The target, an integrase DNA-binding domain-containing protein from unclassified Elusimicrobiota (possibly just one domain), had this sequence: MGHFFRSNYLDLNDRLKARLKELPRGSILKRRIGRHEYFYLKVRDGNRVRSRYLGKKKPEEMEKAIKERRLLKQQLKEVEGNMKLLARLEKRRNRGRAVSKAPKAL

The starting antibody Fv had these heavy and light chains: VH: EVKLEESGGGLVQPGGSMKLSCAASGFTTRFYPFDWVRQSPEKGLEWVAEIGTKNDDFATNYAESVKGRFTISRDDSRSVVYLQMNNLKPEDTGIYYCTGMQTYYWGQGTTLTVSS VL: DIVLTQSPASLAVSLGQRATISCRASESIPEEGEEDRNWFQQKAGQPPKFLIYAEDDLVSGVPARFSGSGSGTDFSLIIHPVEEDDTAVYFCQQGSPGSFTFGGGTKLEIK

The two are predicted to dock like this:
């Protein structure tokens, strides 16, 4: 049971991590200069928030990507939690076997 | 790690043409604008051109000294930015840098020499 | 277009002392544009590197001995104490979206 499901979680974990690296985090800021509007990505850099210029139109694709990143990050936490649970359960089962000289018939 | 790598520079005669390429990696390039900046001993650092994202309809801007002669473009599927340079003049001689995220990242540069 | 005038064009400073590089804009730089006034460092044979963001914010990894200040048409880069690794050319930049200009550069040498 644990070997098959853990292998599938490891593959999913790797795919989630790869996708997360491609997706932006932060929030969208609009700045008005005269008659023109400019859009920036606000990103945390240590104790400061930096702005990175995106363009003159509301960046709808980036907004969707930020939301997707949040969802995938939550999914990754669930996968990692499941992997830790499975590893703990297998560790407890193996410790029980090591205490007994022979496996008990179950 | 972010990398910008320019190529395509070389020696060209006045009136000639050259196309520069910038290969970008280490970030999702389609989300960000790109710029070309050039450097010469006579003029120092000089902004040349800007290209916006698909969301911004790939809007472009050019320095007055290159308008009508230079064309910036991008191919997001290959993560490459281009600078097509036509009717080249000796004053276009310099090191051309690809920059990303409003000059936050710089490539190593590629040298263009316009001389007879 | 805003013209940036750097001074001095070159500067020789003893190790451990203070270097001050000035940048003056031809017009007042409008708004609260922290992103509008930047400094770059260029060492021999290398591309420029972003040094100070938005007038006085250090880029991650830049030593605390670098600082910036300014008001109105004037802003400055301060290096204190100066170290041998600081030998470079320094450029100021004014960079509103769609318009970037650079100062002429200041060569810093350690005597």
């Amino acid at each position: 049971m644990g070997h098959f499901f853990r292998s599938n979680y490891l593959d999913l974990n790797d795919r989630l991590k790869a996708r997360l690296k491609e997706l932006p985090r932060g929030s969208i800021l609009k700045r008005r200069i005269g008659r023109h509007e400019y859009f920036y990505l606000k990103v945390r850099d240590g104790n400061r928030v930096r702005s990175r210029y995106l363009g003159k139109k509301k960046p709808e694709e980036m907004e969707k990507a930020i939301k997707e990143r949040r969802l995938l990050k939550q999914q990754l936490k669930e996968v990692e939690g499941n992997m830790k649970l499975l590893a703990r359960l297998e560790k407890r089962r193996n410790r029980g076997r090591a205490v007994s000289k022979a496996p008990k018939a179950l | 790690e972010v990398k910008l790598e320019e190529s395509g520079g070389g020696l060209v005669q006045p009136g000639g043409s050259m196309k520069l390429s910038c290969a970008a990696s280490g970030f999702t390039t389609r989300f960000y604008p790109f710029d070309w900046v050039r450097q010469s001993p006579e003029k120092g650092l000089e902004w040349v051109a800007e290209i916006g994202t698909k969301n911004d309809d790939f809007a472009t801007n050019y320095a007055e000294s290159v308008k009508g002669r230079f064309t910036i473009s991008r191919d997001d599927s290959r993560s490459v930015v281009y600078l097509q340079m036509n009717n080249l003049k000796p004053e276009d001689t310099g090191i051309y840098y690809c920059t990303g995220m409003q000059t936050y990242y710089w490539g190593q540069g590629t040298t263009l020499t316009v001389s007879s | 277009d805003i013209v940036l005038t750097q001074s001095p064009a070159s500067l020789a400073v003893s190790l451990g002392q203070r270097a001050t590089i000035s940048c003056r804009a031809s017009e007042s730089i409008p708004e609260e544009g922290e992103e509008d006034r930047n400094w770059f460092q260029q060492k021999a044979g290398q591309p420029p590197k972003f040094l100070i963001y938005a007038e006085d914010d250090l880029v991650s990894g830049v030593p605390a001995r670098f600082s910036g200040s300014g008001s109105g048409t004037d802003f400055s880069l301060i290096i204190h104490p100066v170290e041998e690794d600081d030998t470079a050319v320094y450029f100021c930049q004014q960079g509103s979206p769609g318009s970037f200009t650079f100062g002429g550069g200041t060569k810093l040498e350690i005597k």

The site centred on a basic strand of the target, Arg48 to Gly55, followed by a lysine-rich loop and a helical patch around Met62. The heavy chain met the patch, the loop and the strand's end, while the light chain lay along the strand. Numbering is sequential along each chain rather than by an antibody scheme. Every structure and effect on binding described here came from computation, not experiment.

## Trial 1

The mutations were heavy D56H/light D57G. Heavy Asp56 had rested on target Gly55 and hydrogen-bonded to the backbone of Lys56 and Lys57, while light Asp57 formed a salt bridge with target Arg48. Scoring suggested far poorer binding, so the starting design remained the current lead. The variant could not be placed reliably. Removing two acids from beside a basic surface may have been responsible, though their effects could not be separated.

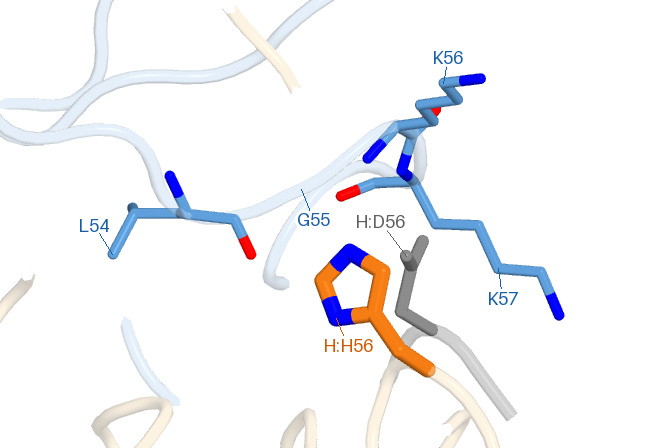
Heavy D56H beside target Leu54 to Lys57, with the old side chain gray, the new one orange and target residues blue. In every panel, a dashed line is a polar contact in that particular model; the text follows the consensus of the predictions, so the two can differ.

## Trial 2

In heavy Y32E/N55D, the outgoing tyrosine had packed against target Leu54 and Met62. The asparagine had touched target Pro59 and hydrogen-bonded to the backbone of Lys57 and Lys58. The predicted grip loosened sharply, and no dependable pose emerged. A charge would plausibly sit badly on that hydrophobic patch, and aspartate lacks asparagine's hydrogen-bond donor.

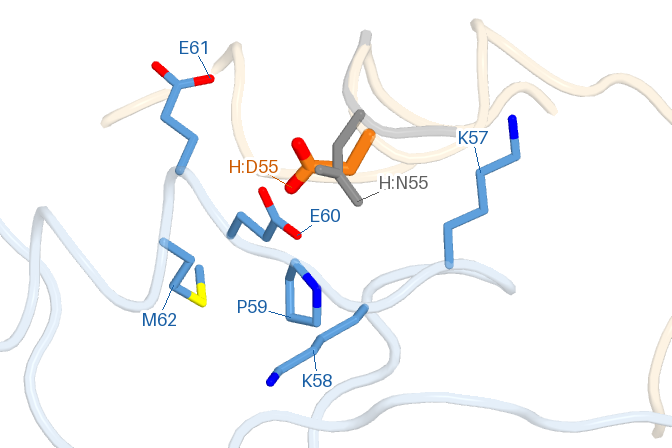
Heavy N55D, laid onto the earlier design's pose, near target Lys57 to Met62.

## Trial 3

Heavy F31Y/P33A/D56E changed three contact residues. Phe31 had nestled among target Pro24, Glu61, Met62 and Ala65, Pro33 lay against target Tyr53 and Leu54, and Asp56 held the loop backbone. In the model, the combination seemed to hurt binding badly, leaving the pose uncertain. Each change was chemically modest, but an added hydroxyl, a lost ring or a longer acid could each disturb a close fit.

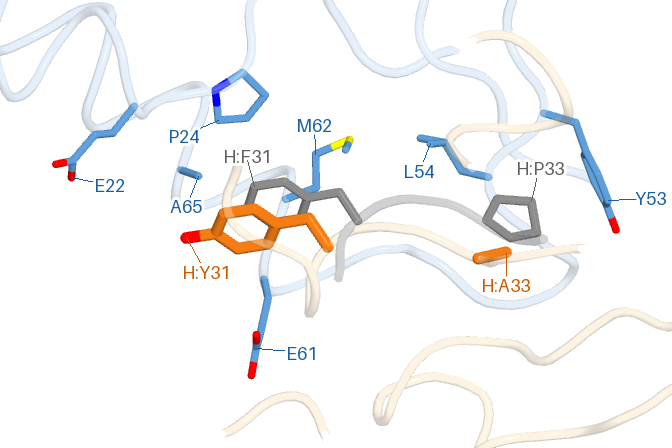
Heavy F31Y/P33A near target Pro24, Tyr53, Leu54, Glu61, Met62 and Ala65.

## Trial 4

Heavy F31W alone enlarged the ring that sat among target Pro24, Glu61, Met62 and Ala65. The calculation suggested poorer binding and gave no trustworthy pose. With only one change made, the likely reading was that this patch suited phenylalanine better than the bulkier indole.

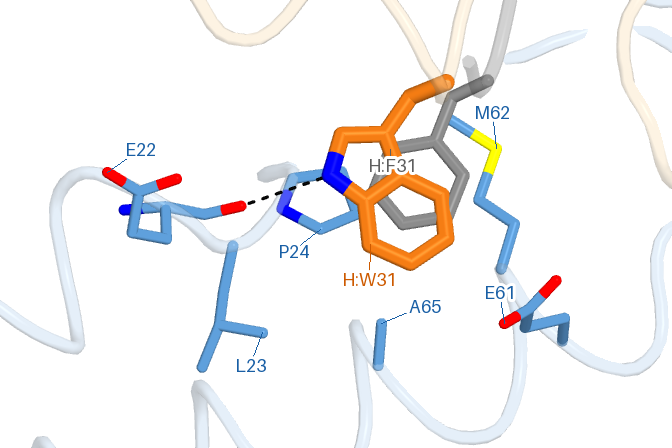
Heavy F31W among target Glu22 to Pro24, Glu61, Met62 and Ala65.

## Trial 5

Light E32R/V59Y replaced two residues that had no steady contact with the target. The modelled grip tightened, and the variant became the current lead. Light Arg32 still made no stable contact, and light Tyr59 only grazed target Arg50. Elsewhere, heavy Tyr104 settled against target Arg52, while light Glu35 lost its salt bridge to target Arg31. These contacts did not clearly explain the gain.

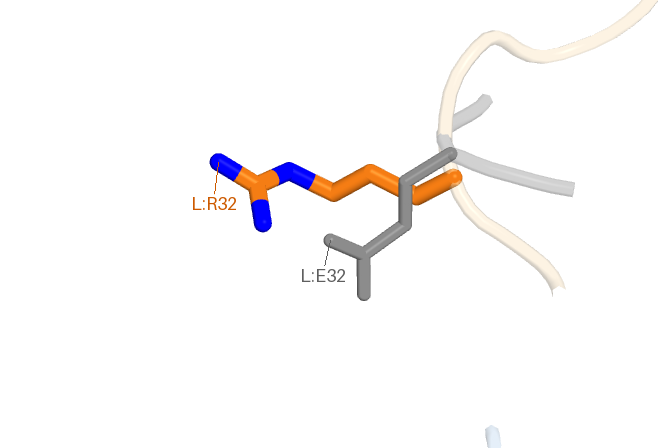
Light E32R, with no target residue near enough to be drawn.

## Trial 6

Heavy Y104D replaced the CDR-H3 tyrosine that packed against and hydrogen-bonded to target Arg52. The change was predicted to help binding and was carried forward. The aspartate formed salt bridges with both target Arg50 and Arg52. These lie two apart on a strand and so project from the same face, which probably let one carboxylate serve both. Light Phe50 also came against target Arg50, and light Ser60 hydrogen-bonded to target Asp45.

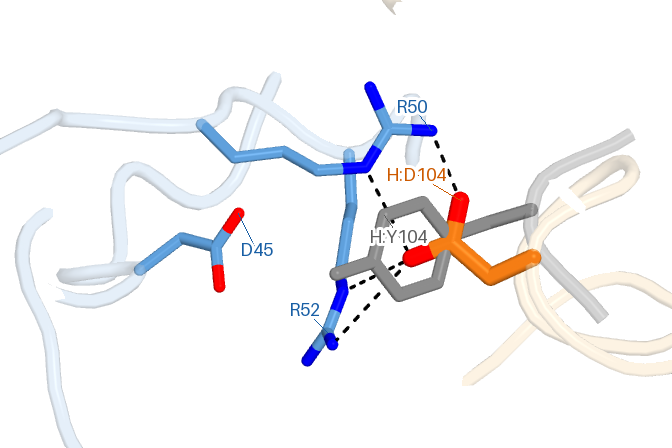
Heavy Y104D with target Asp45, Arg50 and Arg52.

## Trial 7

Heavy F31W was tried on the current lead, where Phe31 still touched target Pro24, Glu61, Met62 and Ala65. Scoring again suggested poorer binding. The tryptophan kept those partners and added a hydrogen bond to the backbone of target Glu22. However, heavy Tyr32 left target Leu54, and heavy Asp56 lost target Gly55 and Lys56. The larger ring may have fitted only by shifting other parts of the heavy chain.

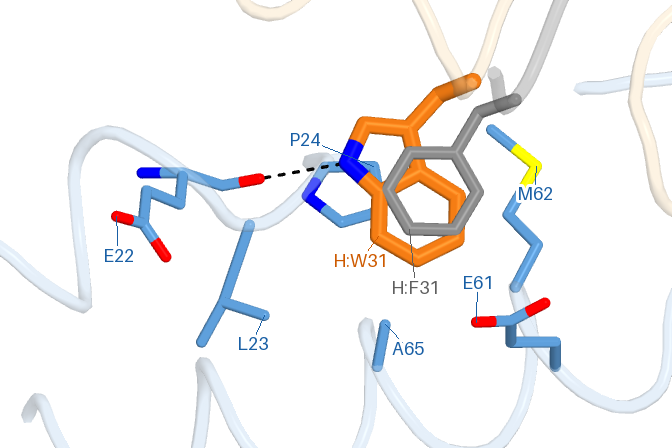
Heavy F31W among target Glu22, Pro24, Glu61, Met62 and Ala65.

## Trial 8

The mutations were heavy T28G/light G33D/P97K. Heavy Thr28 had hydrogen-bonded to the backbone of target Glu22, light Gly33 brushed target Arg31, and light Pro97 packed against target Tyr38 and Tyr53. The computed grip loosened. The new glycine and aspartate made only glancing contacts, and the lysine kept Tyr53 but lost Tyr38. Heavy Tyr32 and Asp56 also shed contacts. A flexible cation may have replaced proline poorly on this basic target, but no single cause was isolated.

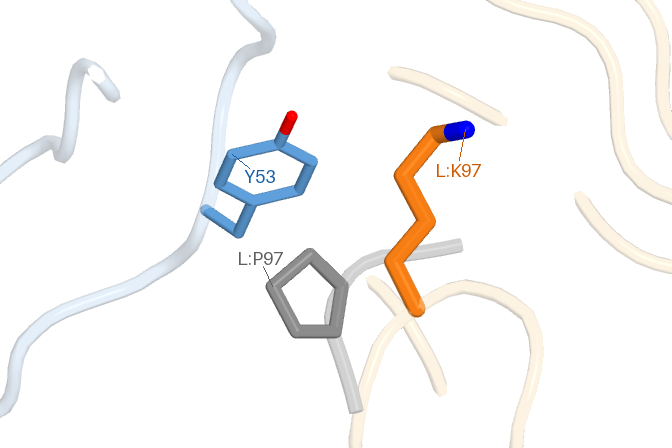
Light P97K beside target Tyr53, with the old binder laid onto the new pose.

## Trial 9

Next came heavy N55D/light G33D/P97W. Heavy Asn55 had touched target Pro59 and bonded to the backbone of Lys58 and Glu60. Light Gly33 lay near target Arg31, and light Pro97 against target Tyr38 and Tyr53. The set seemed to hurt predicted binding. Light Asp33 did gain a salt bridge to Arg31, and the tryptophan kept both tyrosines. Heavy Asp55, though, bonded to the backbone of target Glu60 and Glu61, where nearby like charges may have offset those benefits.

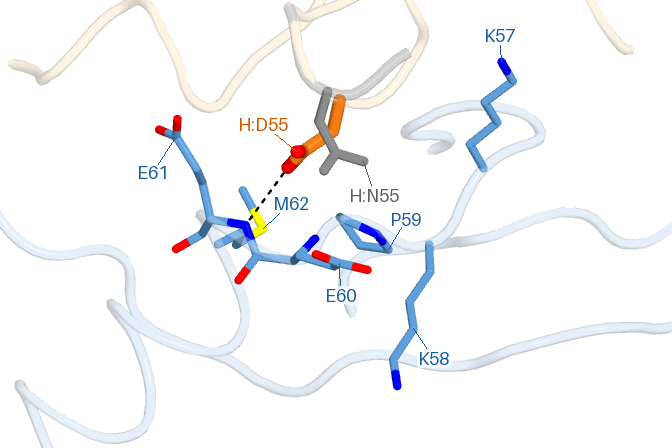
Heavy N55D alongside target Lys57 to Met62.

## Trial 10

Heavy P33R replaced a proline that by now only skimmed target Tyr53 and Leu54. The calculation suggested essentially unchanged binding, so the current lead was kept. The arginine packed against both residues, and light Glu34 and Glu35 gained contacts, but heavy Tyr32 and Asp56 lost some of theirs. Gains and losses apparently cancelled.

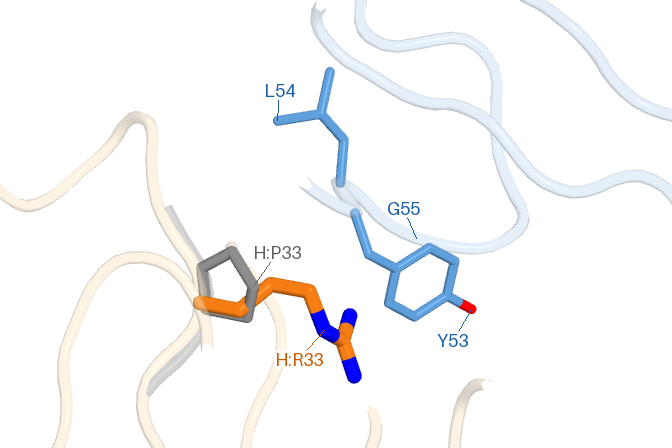
Heavy P33R beside target Tyr53, Leu54 and Gly55.

## Trial 11

Heavy Y32N removed the ring that lay against target Leu54 and Met62. The predicted grip loosened drastically, and no reliable pose remained. This mutation isolated the position that trial 2 had changed in company. Both glutamate and neutral asparagine accompanied large losses, which pointed to a need for the tyrosine's broad hydrophobic surface.

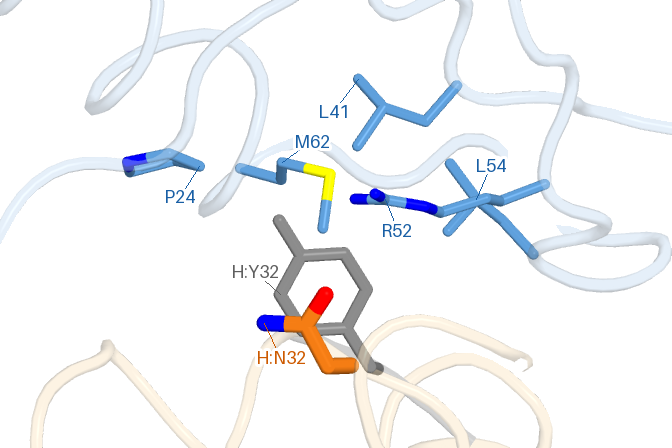
Heavy Y32N among target Pro24, Leu41, Arg52, Leu54 and Met62.

## Trial 12

In heavy R30K/D56N, the arginine had formed a salt bridge with target Glu61. The aspartate had touched target Gly55 and bonded to the backbone of Lys56 and Lys57. The pair seemed to hurt modelled binding severely. Heavy Lys30 preserved the salt bridge, but heavy Asn56 lost the hydrogen bonds and merely brushed target Leu54 and Gly55. Position 56 was therefore the stronger suspect, since a carboxylate accepts bonds from backbone NH groups particularly well.

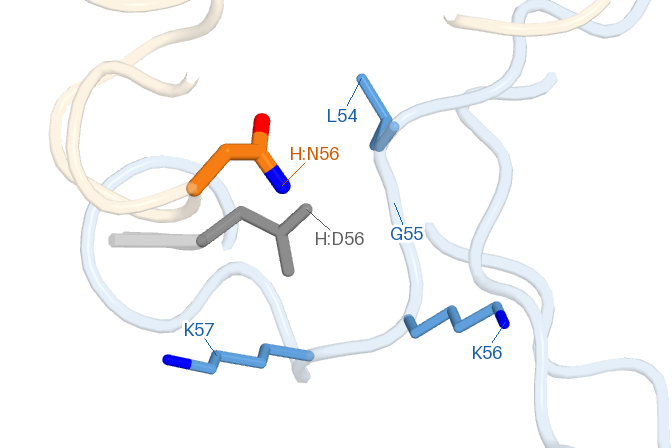
Heavy D56N beside target Leu54 to Lys57.

## Trial 13

Heavy T28Y/light R32W introduced two aromatic rings. Heavy Thr28 had bonded to the backbone of target Glu22, and light Arg32 had rested on target Ile33. Scoring suggested poorer binding. The tyrosine packed against and hydrogen-bonded to Glu22, while the tryptophan covered target Arg31 and Ile33. The contacts, which had actually grown, did not account for the decline.

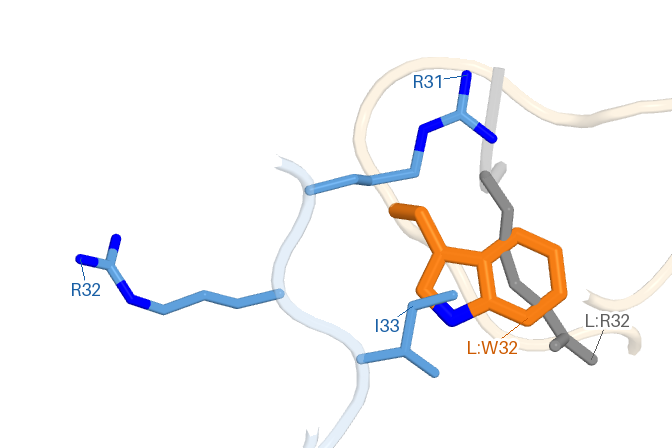
Light R32W near target Arg31, Arg32 and Ile33.

## Trial 14

The mutations were heavy D104E/light D57N. Heavy Asp104 had bridged target Arg50 and Arg52, and light Asp57 had packed against and salt-bridged to target Arg48. The computed grip tightened, making this the current lead. The glutamate kept both salt bridges and added packing on Arg50, which light Glu35 and Tyr59 also engaged. The asparagine stayed against Arg48 without a salt bridge. Glutamate's extra reach may have helped, though neither mutation was tested alone.

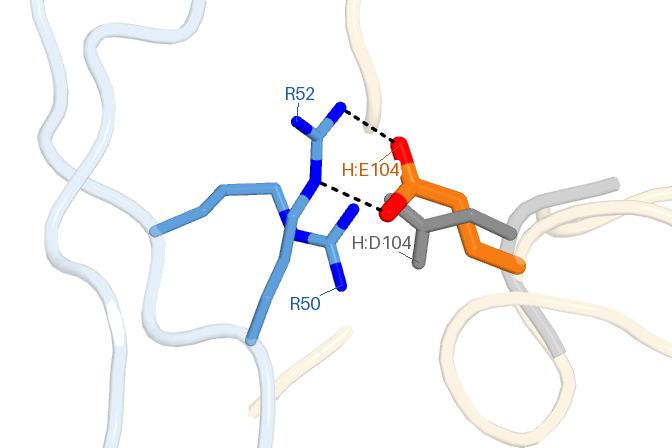
Heavy D104E with target Arg50 and Arg52.

## Trial 15

Light E35H replaced an acid that formed a salt bridge with target Arg50 and a hydrogen bond to the backbone of Ser51. The change was predicted to hurt binding. The histidine scarcely reached either residue, and light Pro97 lost target Tyr38. A mostly neutral ring was probably a poor substitute for a carboxylate beside this arginine-rich strand.

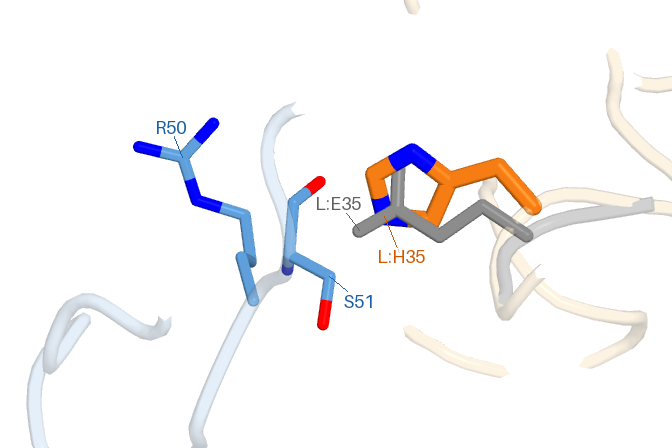
Light E35H near target Arg50 and Ser51.

## Trial 16

The mutations were heavy T28G/Q102D/light E31L. Heavy Thr28 had bonded to the backbone of target Glu22, heavy Gln102 lay against target Tyr53, and light Glu31 grazed target Ile33. The calculation suggested better binding, and all three were carried forward.

Heavy Asp102 packed against target Arg52 and Tyr53, bonded to the Tyr53 backbone, and used its own backbone to bond to Arg50, as did heavy Met101. Heavy Gly28 held Glu22 backbone to backbone, while light Leu31 made only faint contacts. Another acid on the basic strand was a plausible explanation, but the credit could not be divided.

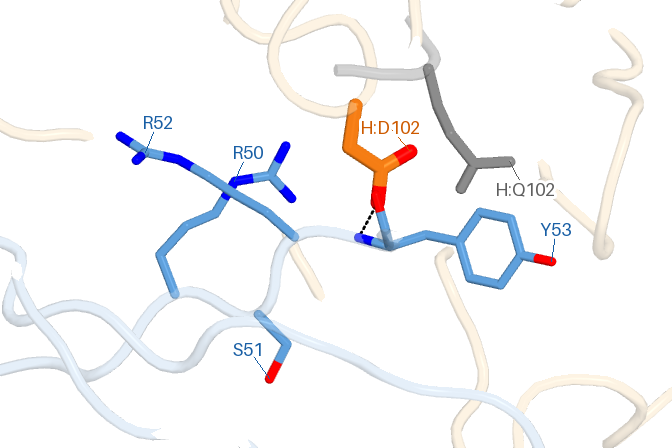
Heavy Q102D alongside target Arg50 to Tyr53.

## Trial 17

In heavy P33Y/D56S/light N57Q, the proline had touched target Leu54, the aspartate had held target Gly55 to Lys57, and the asparagine had rested on target Arg48. The modelled grip loosened. The tyrosine spread across target Tyr53 to Gly55 and the glutamine added a hydrogen bond to Arg48, but the serine made no lasting contact. Losing heavy Asp56 likely outweighed the gains, consistent with the decline of every variant that replaced it.

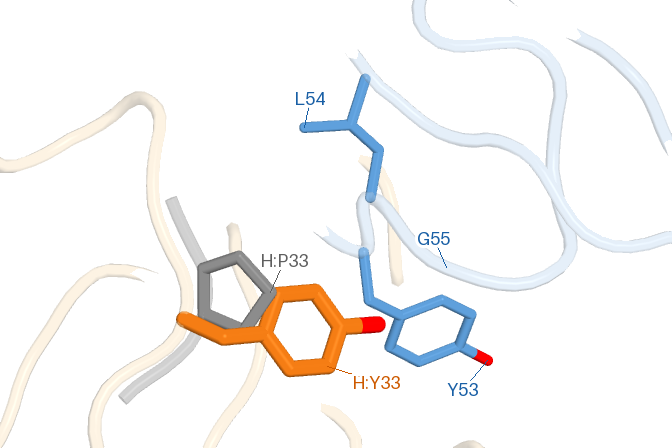
Heavy P33Y beside target Tyr53, Leu54 and Gly55.

## The best design and what the predictions favored

The best design came from trial 16 and carried heavy T28G/Q102D/Y104E and light E31L/E32R/D57N/V59Y. Its interface was confidently modelled, and it was predicted to bind far better than the start.

Its sequences were: VH: EVKLEESGGGLVQPGGSMKLSCAASGFGTRFYPFDWVRQSPEKGLEWVAEIGTKNDDFATNYAESVKGRFTISRDDSRSVVYLQMNNLKPEDTGIYYCTGMDTEYWGQGTTLTVSS VL: DIVLTQSPASLAVSLGQRATISCRASESIPLRGEEDRNWFQQKAGQPPKFLIYAEDNLYSGVPARFSGSGSGTDFSLIIHPVEEDDTAVYFCQQGSPGSFTFGGGTKLEIK

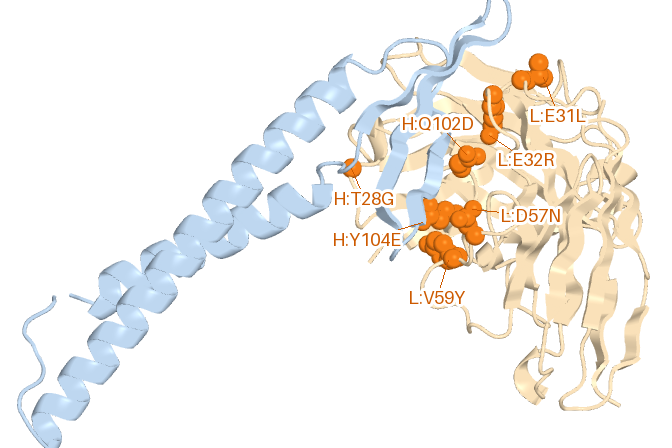
The whole final complex, with the target pale blue, the binder pale orange and side chains that differ from the start as orange spheres.

The predictions favored acids along the target's basic strand. The clearest case was a carboxylate at heavy 104 bridging target Arg50 and Arg52, joined in the best design by heavy Asp102. Light Glu35 also outperformed histidine, although it had no steady contact in the final model. At the target's lysine-rich loop, heavy Asn55 and Asp56 held the backbone while heavy Asp57 paired with Lys57. Every variant that changed Asn55 or Asp56 fared worse, though always with other mutations present.

The hydrophobic contacts favored the original residues: heavy Phe31 among target Pro24, Met62 and Ala65, heavy Tyr32 against target Met62 and Leu41, and, less certainly, light Pro97 against target Tyr38 and Tyr53. Heavy 33 tolerated arginine, and light 57 could do without its charge.

The models argued against tryptophan at heavy 31, small polar residues at heavy 32, and giving up the aspartate at heavy 56. Extra bulk that added local contacts gave no predicted advantage when these established contacts weakened.